Substitutions in a minibinder against a Nannocystis serine protease

The target was a serine protease from Nannocystis, possibly a single domain of the full protein. Its binding site lay on the N-terminal helices, where nonpolar side chains were flanked by charged ones. No experimental measurements were used, and all structures and binding effects are computational predictions.

Target sequence: MFSADELRRFFRYRYDDAVTESLPGPTSSLAHVVEIACAVLEKHDLVDGTFFAALREERPRRGGEIDAVEALWAAPQETVKPFAWSSPEQLAKIQLEALPTYRDHTVSARFLVRGAEAAKSVAKVLVHRHFGAKPRYRSDESPEHSTGTGWLIAPNLCITNHHVIAARHGEPDVTPEDFDRQARSTTLQFDYLAPDAKFESVPVIESVAADAELDFALLRLPAVARPPLRLRKQLLERTRETPLQECVNVLQHPGGAPMRIGLRNNFVVHGDGNWLSYLTDTREGASGSPVCDDDWGVVALHRGCRELKGQAIKLDSVLVRTENYGVQLLAVLEWLRRHAPALHQEIEAAQAALPR

Starting 84-residue binder: SREKDALKLYDLTYEAVDDPEVKKVMKKIKRKLMKNKKKGKGFSTEGFLILFAIFLILFGDDVFKNKKAYKELKKYLKELRKRR

Backbone model:
């Protein structure tokens, strides 16, 4: 009874009500409270260094045991096969069972140069969450942030997902007032490439256009000395029967961490008029990332991950059961042409001004 | 392996617990997670077992009445710490 109360209190003092409200009430057994606490941590992806530090704070004399468990938690998993472990028989089987597997796995060395330039114009998005027209704070009185990725589509315009700015995680839909307040309280961090990197913080002025259905938001910035990303203004239409050939690369801030690039196992698997699906690795916080071709031209705005309909896709010895997807940039541009023609013209002008 | 160590930690914790209701829940959880391991949903099966064990160790002092088994659990935690 008291042990279960201590566990509920541990969460209540350190996590938002949205996280803690699913914990069982005072009449529940310790075993049930522990089971739900583990599920809550899993659901919200909260097991990290901060979590283990919180455990040490709560149990100062148990640090050795917490250290042992944190080390076990961080230990390498053995589910990843070594690249060089394939037998000749396995390789022959893969060739017989896979879609056409020929692909030149090399790219031009310009990929590195253009990628480094593209990275300068991709930012971590920090949204200060608001409820009932009031900013929300954590128990240590720091602002409660939600994170995502955004990038420059014109010199003083950033694009990200609508749901990044809405910043709701299984909660009731954001009101228009809170959406506007959250946009005006958003900060962009450019050059956040490593934990100790100097980064440039840029405040968002306001949201100037947004659409929840296409899941995008345009954010007005003060002028920044960074070029916009080049758009690849070509609709990608692919059926799931189309051979896996086209690849996309994703510059992202997963979990609000320093920038990472998803560029392995990165095939496009489907595309229609509005949506593109691809296998490129992303993590939570990648929402709003630019989805780019090998010339770093942006083809889509990353939205999320979903289960594959139908059969899993085989890559090497692994079955892939989920896909990532994003809205095609042409769909966003067409929406802007119809609903915000001045913004559409501003973006087109910025694109025409980019060096060849 | 991480999986082997996660299972061992959980099993040693199970043996150290003397509360029948807690043991029943722990047995059910292990059975359910081992059955669902092939589906690949969530983070990892061994991760859930690790979290469950540490929460009991830190917050469930009253349920560890098997003193012989509890000594083995403590010994194993020291062994895990030394590997790092």
């Amino acid at each position: 009874m008291f042990s279960a109360d201590e566990l509920r209190r541990f969460f209540r003092y350190r996590y938002d009500d949205a996280v803690t409200e699913s914990l069982p009430g005072p009449t529940s057994s310790l075993a049930h409270v522990v089971e739900i606490a583990c599920a809550v941590l899993e659901k919200h992806d909260l097991v990290d260094g901060t979590f283990f530090a919180a455990l040490r704070e709560e149990r100062p004399r148990r640090g050795g045991e917490i250290d042992a468990v944190e080390a076990l938690w961080a230990a390498p998993q053995e589910t990843v096969k070594p690249f060089a472990w394939s037998s000749p028989e396995q390789l022959a089987k893969i060739q017989l069972e896979a879609l056409p597997t020929y692909r030149d796995h090399t790219v031009s060395a310009r990929f590195l140069v253009r990628g480094a330039e593209a990275a300068k114009s991709v930012a971590k998005v920090l949204v200060h969450r608001h409820f009932g027209a009031k900013p929300r704070y954590r128990s240590d009185e720091s602002p409660e942030h939600s994170t995502g990725t955004g990038w420059l589509i014109a010199p003083n315009l950033c694009i990200t997902n609508h749901h990044v700015i809405a910043a709701r995680h299984g909660e009731p839909d954001v009101t228009p007032e809170d959406f506007d307040r959250q946009a005006r309280s958003t900060t962009l961090q450019f050059d956040y490439l490593a934990p100790d990197a100097k980064f440039e913080s840029v405040p968002v002025i306001e949201s100037v256009a947004a659409d929840a259905e296409l899941d995008f938001a345009l954010l007005r910035l003060p002028a920044v000395a960074r070029p916009p990303l080049r758009l690849r203004k070509q609709l990608l239409e692919r059926t799931r029967e189309t051979p896996l050939q086209e690849c996309v690369n994703v510059l992202q801030h997963p979990g609000g961490a320093p920038m990472r690039i998803g560029l392995r196992n990165n095939f496009v698997v489907h595309g229609d008029g509005n949506w593109l699906s691809y296998l490129t690795d992303t993590r939570e916080g990648a929402s709003g990332s630019p989805v780019c071709d090998d010339d770093w031209g942006v083809v889509a705005l990353h939205r999320g991950c979903r289960e594959l309909k139908g059969q899993a896709i085989k890559l090497d010895s692994v079955l892939v059961r989920t896909e990532n997807y994003g809205v095609q940039l042409l769909a966003v541009l067409e929406w802007l042409r119809r609903h915000a023609p001045a913004l559409h013209q501003e973006i087109e002008a910025a694109q025409a001004a980019l060096p060849r | 392996s991480r999986e082997k160590d996660a299972l061992k930690l959980y099993d040693l914790t199970y043996e150290a617990v003397d509360d029948p209701e807690v043991k029943k829940v722990m047995k059910k959880i292990k059975r359910k997670l081992m059955k669902n391991k092939k589906k690949g949903k969530g983070f990892s099966t061994e991760g859930f077992l690790i979290l469950f064990a540490i929460f009991l160790i830190l917050f469930g002092d009253d349920v560890f009445k098997n003193k012989k088994a509890y000594k083995e659990l403590k010994k194993y935690l020291k062994e895990l710490r030394k590997r790092r």

Binder helix 3 lay across the site, with further contacts from the other three helices and the loops. Each mutant was built on and compared with the best design so far, called the working design.

By the model's reckoning, the F48W/F55Y/L58F/F59H mutant was a far weaker binder than the starting design. Binder F55 had nestled among target L7, F11, V34, C38, L41 and F51, but Y55 kept only V34, and W48 lost target C38. The binder shifted, with F58 and H59 leaving the region around target R59 for F2 and L30, respectively. Added bulk and polarity probably suited this nonpolar surface poorly.

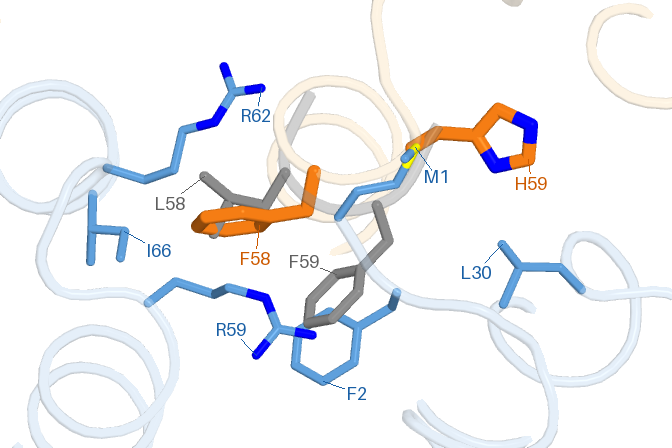
L58F/F59H with target F2, L30, R59 and R62, the old binder laid onto the new pose; old side chains are gray, new ones orange and target residues blue. Here and below, any dashes link polar atoms that lie close in one sampled model; some don't hold up in repeat predictions, and the text doesn't count them.

The binder with S1K/E21D/D62N/L77K was predicted to underperform the working design by a wide margin. K77 replaced a leucine contact with a salt bridge to target E65, but sat near the like-charged target R62, while binder K74 withdrew from both. The other substituted positions made little or no contact, and these changes did not readily explain so large a loss.

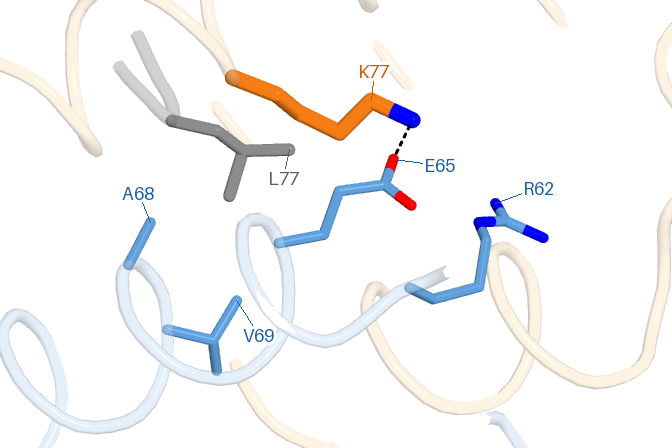
L77K with target R62, E65, A68 and V69.

Relative to the working design, G47R/K74M made the predicted interaction stronger. Where glycine had only grazed target W73, R47 lay against it and hydrogen-bonded to its backbone. M74 still touched target E65, giving up a salt bridge but removing a positive charge beside target R62, which gained a hydrogen bond from binder Y70. Either the added contact or reduced repulsion could have helped, and both substitutions were carried forward.

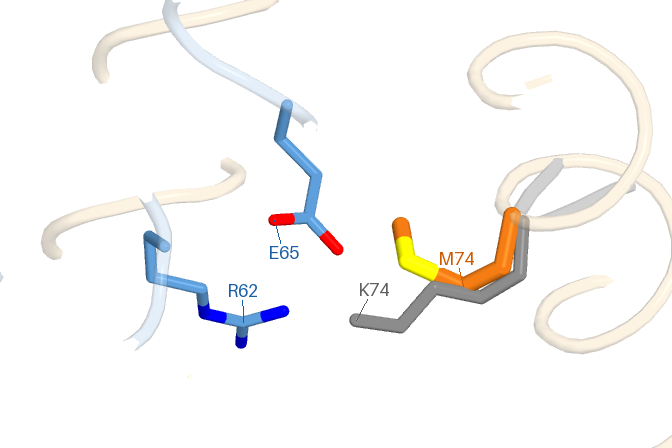
K74M with target R62 and E65, the old binder laid onto the new pose.

Carrying F43Y/I50E/Y70W/L77Y, the modelled complex appeared far less stable than the working design. The mutant could not be placed reliably, so its contacts were unknown. Binder F43 had rested against target L41, E42, V47 and W73, and I50 against target L72, suggesting that a hydroxyl or a charge might be costly in these largely nonpolar spots.

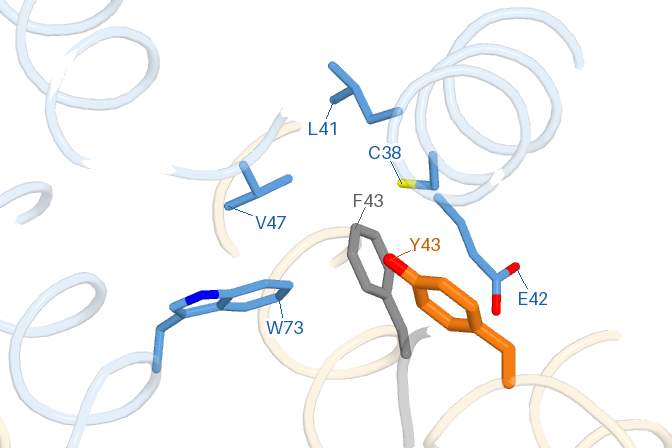
F43Y laid onto the earlier design's pose, with target L41, E42, V47 and W73.

The model rated the L58W/F59S mutant a far weaker binder than the working design. Binder F59 had occupied a pocket lined by target E6, L7, F10, E58 and R59. In a shifted pose, W58 took over that pocket, abandoning the leucine's contacts with target R62 and I66, while S59 merely brushed target L30. One large ring apparently could not replace the original pair.

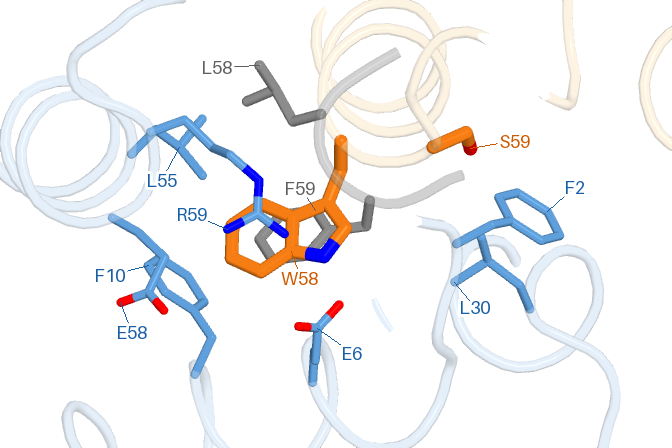
L58W/F59S with target E6, F10, L30, L55, E58 and R59.

The binder with K24R/K28R/I54L/D62E was predicted to outbind the working design. R28 formed a salt bridge with target E35, where lysine had made no lasting contact, and L54 reached target I66 while retaining V69. E62 preserved a hydrogen bond to target S3, and position 24 stayed off the interface. Charge pairing and fuller nonpolar packing were plausible causes, though neither was isolated. All four substitutions were kept.

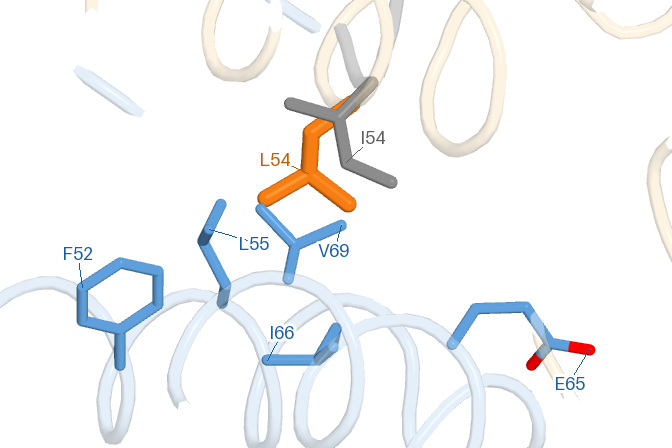
I54L with target F52, L55, E65, I66 and V69.

Relative to the new working design, A6T/V63Y made the computed interaction weaker. T6 lost the alanine's faint contact with target L72, whereas Y63 met target L30 more fully than valine had. The contacts left the decline unexplained.

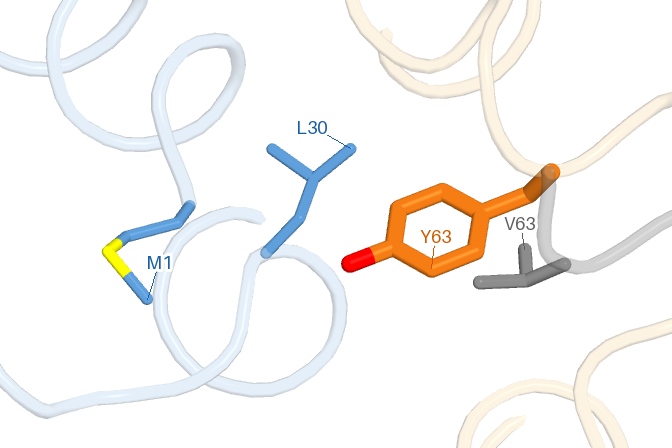
V63Y with target M1 and L30.

Carrying V22L/F43R/F59N/R84M, the modelled complex appeared less stable than the working design. R43 left the patch around target L41 and W73, and N59 left its pocket to hydrogen-bond with the backbone of target F2. M84 traded a salt bridge with target D67 for contact with A71, while L22 stayed on target A31. Losing the aromatic rings was the likeliest cost.

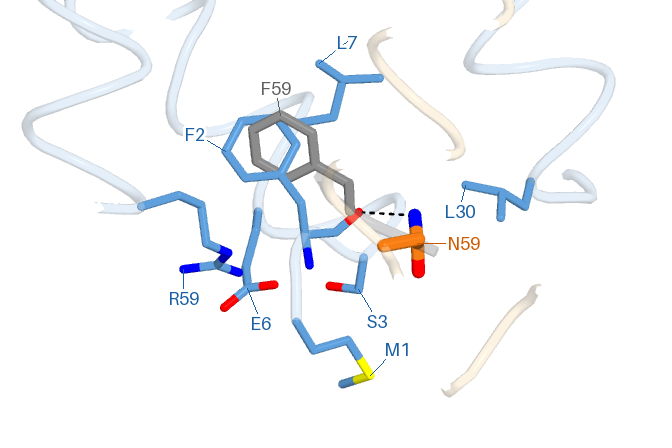
F59N with target F2, S3, E6, L7 and R59.

By the model's reckoning, the E3A/F43Q mutant bound more weakly than the working design. Binder position 3 had no persistent contact in either form. Q43 touched target Q77 in place of L41, E42, V47 and W73, which pointed to the phenylalanine as an anchor for its loop.

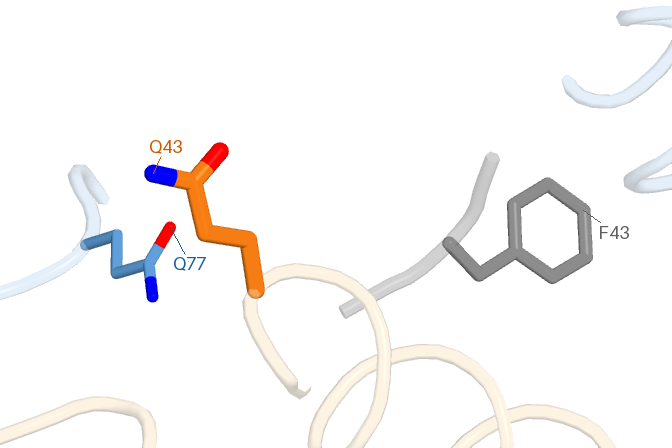
F43Q with target Q77, the old binder laid onto the new pose.

The binder with F59V/R81Q was expected to underperform the working design. V59 lay against target L30, without the pocket contacts or the backbone hydrogen bond to target S3. Q81 kept target G64 but lost D67 and A68. Valine, although nonpolar, was probably too short for the pocket, but either substitution could have contributed.

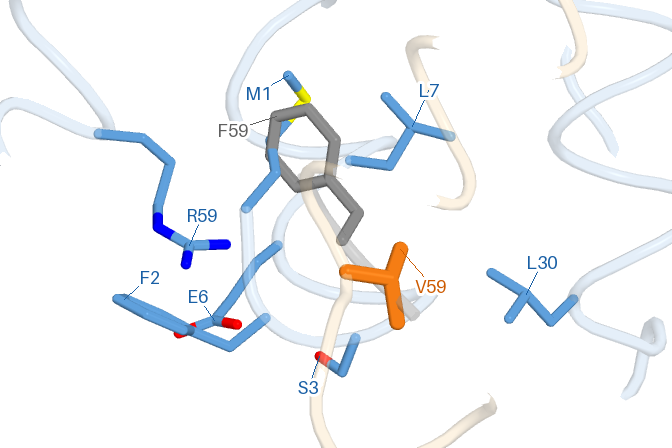
F59V with target S3, E6, L7, L30 and R59.

Relative to the working design, I50L/F52R made the predicted interaction much weaker. L50 retained target L72 and W73 but lost V69, and binder F43 disengaged from target L41 and E42. R52 gained a salt bridge to target E35 while remaining against V34 and C38. Holding a charge on that nonpolar surface may have cost more than the salt bridge returned.

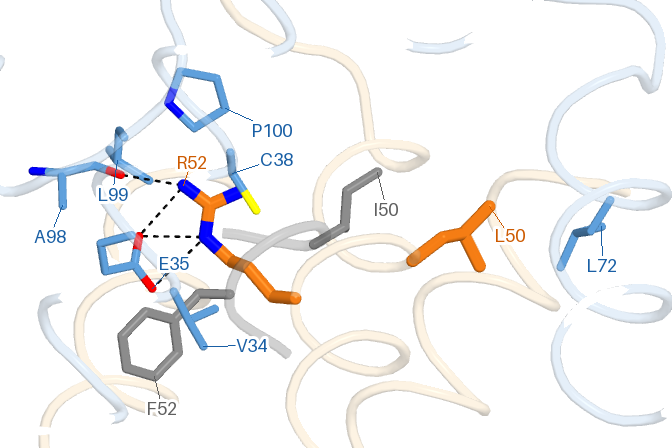
I50L/F52R with target V34, E35, C38 and L72.

With I29A/G42P/F43E/E62D, the modelled complex appeared less stable than the working design. E43 left the phenylalanine's patch for target Q77, and the shorter A29 and D62 scarcely reached target E35 and S3, respectively. Proline may also have constrained the loop. A new salt bridge between binder R47 and target E42 evidently did not compensate.

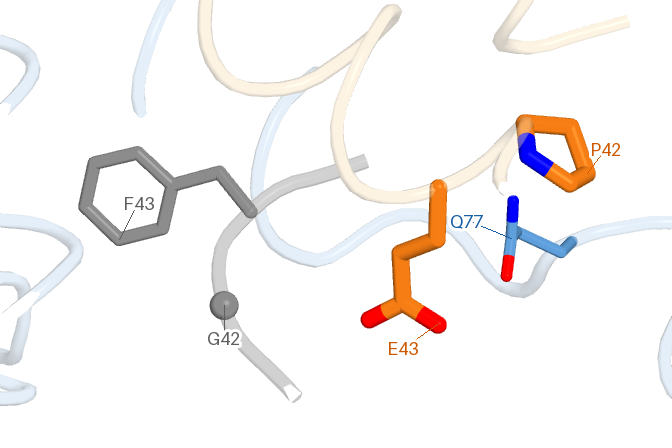
G42P/F43E with target Q77, the old binder laid onto the new pose.

The model judged the G42P/S44K/E46M/Y70E mutant a weaker binder than the working design. Hydrogen bonds from binder E46 to target Q77 and from binder Y70 to target R62 disappeared, and E70 formed no salt bridge despite its complementary charge. K44 only skimmed target E42. Binder F43 also lost target L41, perhaps because its substituted neighbours altered the loop.

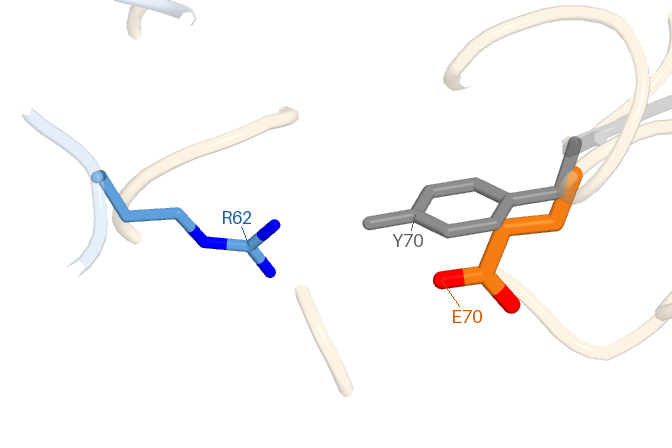
Y70E with target R62.

The binder with R2H/E46S/F55M/L80W was predicted to underperform the working design. M55 touched target C38, F51 and L55 but no longer reached L7, F11, V34 or L41. S46 lost the hydrogen bond to target Q77, and H2 exchanged hydrogen bonds to the backbone of target W73 and A75 for one to L72. W80 spread over target A68, A71, L72 and A75, seemingly without offsetting these losses.

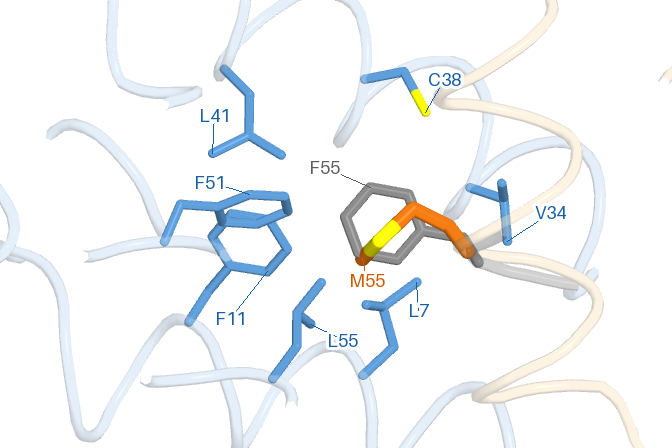
F55M with target L7, F11, V34, C38, L41, F51 and L55.

The best design overall was the starting binder with K24R/K28R/G47R/I54L/D62E/K74M. It was predicted to bind better than the start, and its interface was modelled with confidence.

Final sequence: SREKDALKLYDLTYEAVDDPEVKRVMKRIKRKLMKNKKKGKGFSTERFLILFALFLILFGDEVFKNKKAYKELMKYLKELRKRR

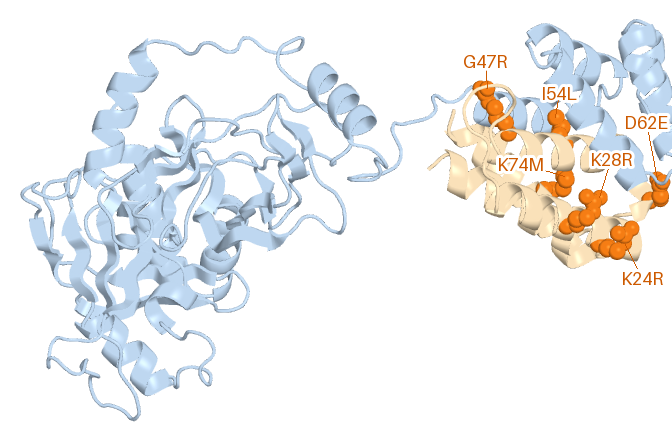
The whole final complex, with the target pale blue, the binder pale orange and side chains that differ from the start as orange spheres.

The predictions favored a nonpolar face on binder helix 3, with F55 among target L7, F11 and F51, F59 beside target F10, and L58 against target L55 and I66. Binder I50, L51, F52 and L54 completed that face, and the loop residue F43 covered target L41, V47 and W73. Around this core, the favored design placed R28 by target E35, R47 on target W73 and an uncharged M74 by target E65, with hydrogen bonds from binder E46, E62 and Y70 to target Q77, S3 and R62, respectively.

Because substitutions came in groups, individual roles remained inferences. Still, every mutant that replaced binder F43, F52, F55 or F59 was predicted to bind more weakly. The predictions argued against smaller or more polar side chains there, bulky rings at binder position 58, proline at 42 and positive charge near target R62.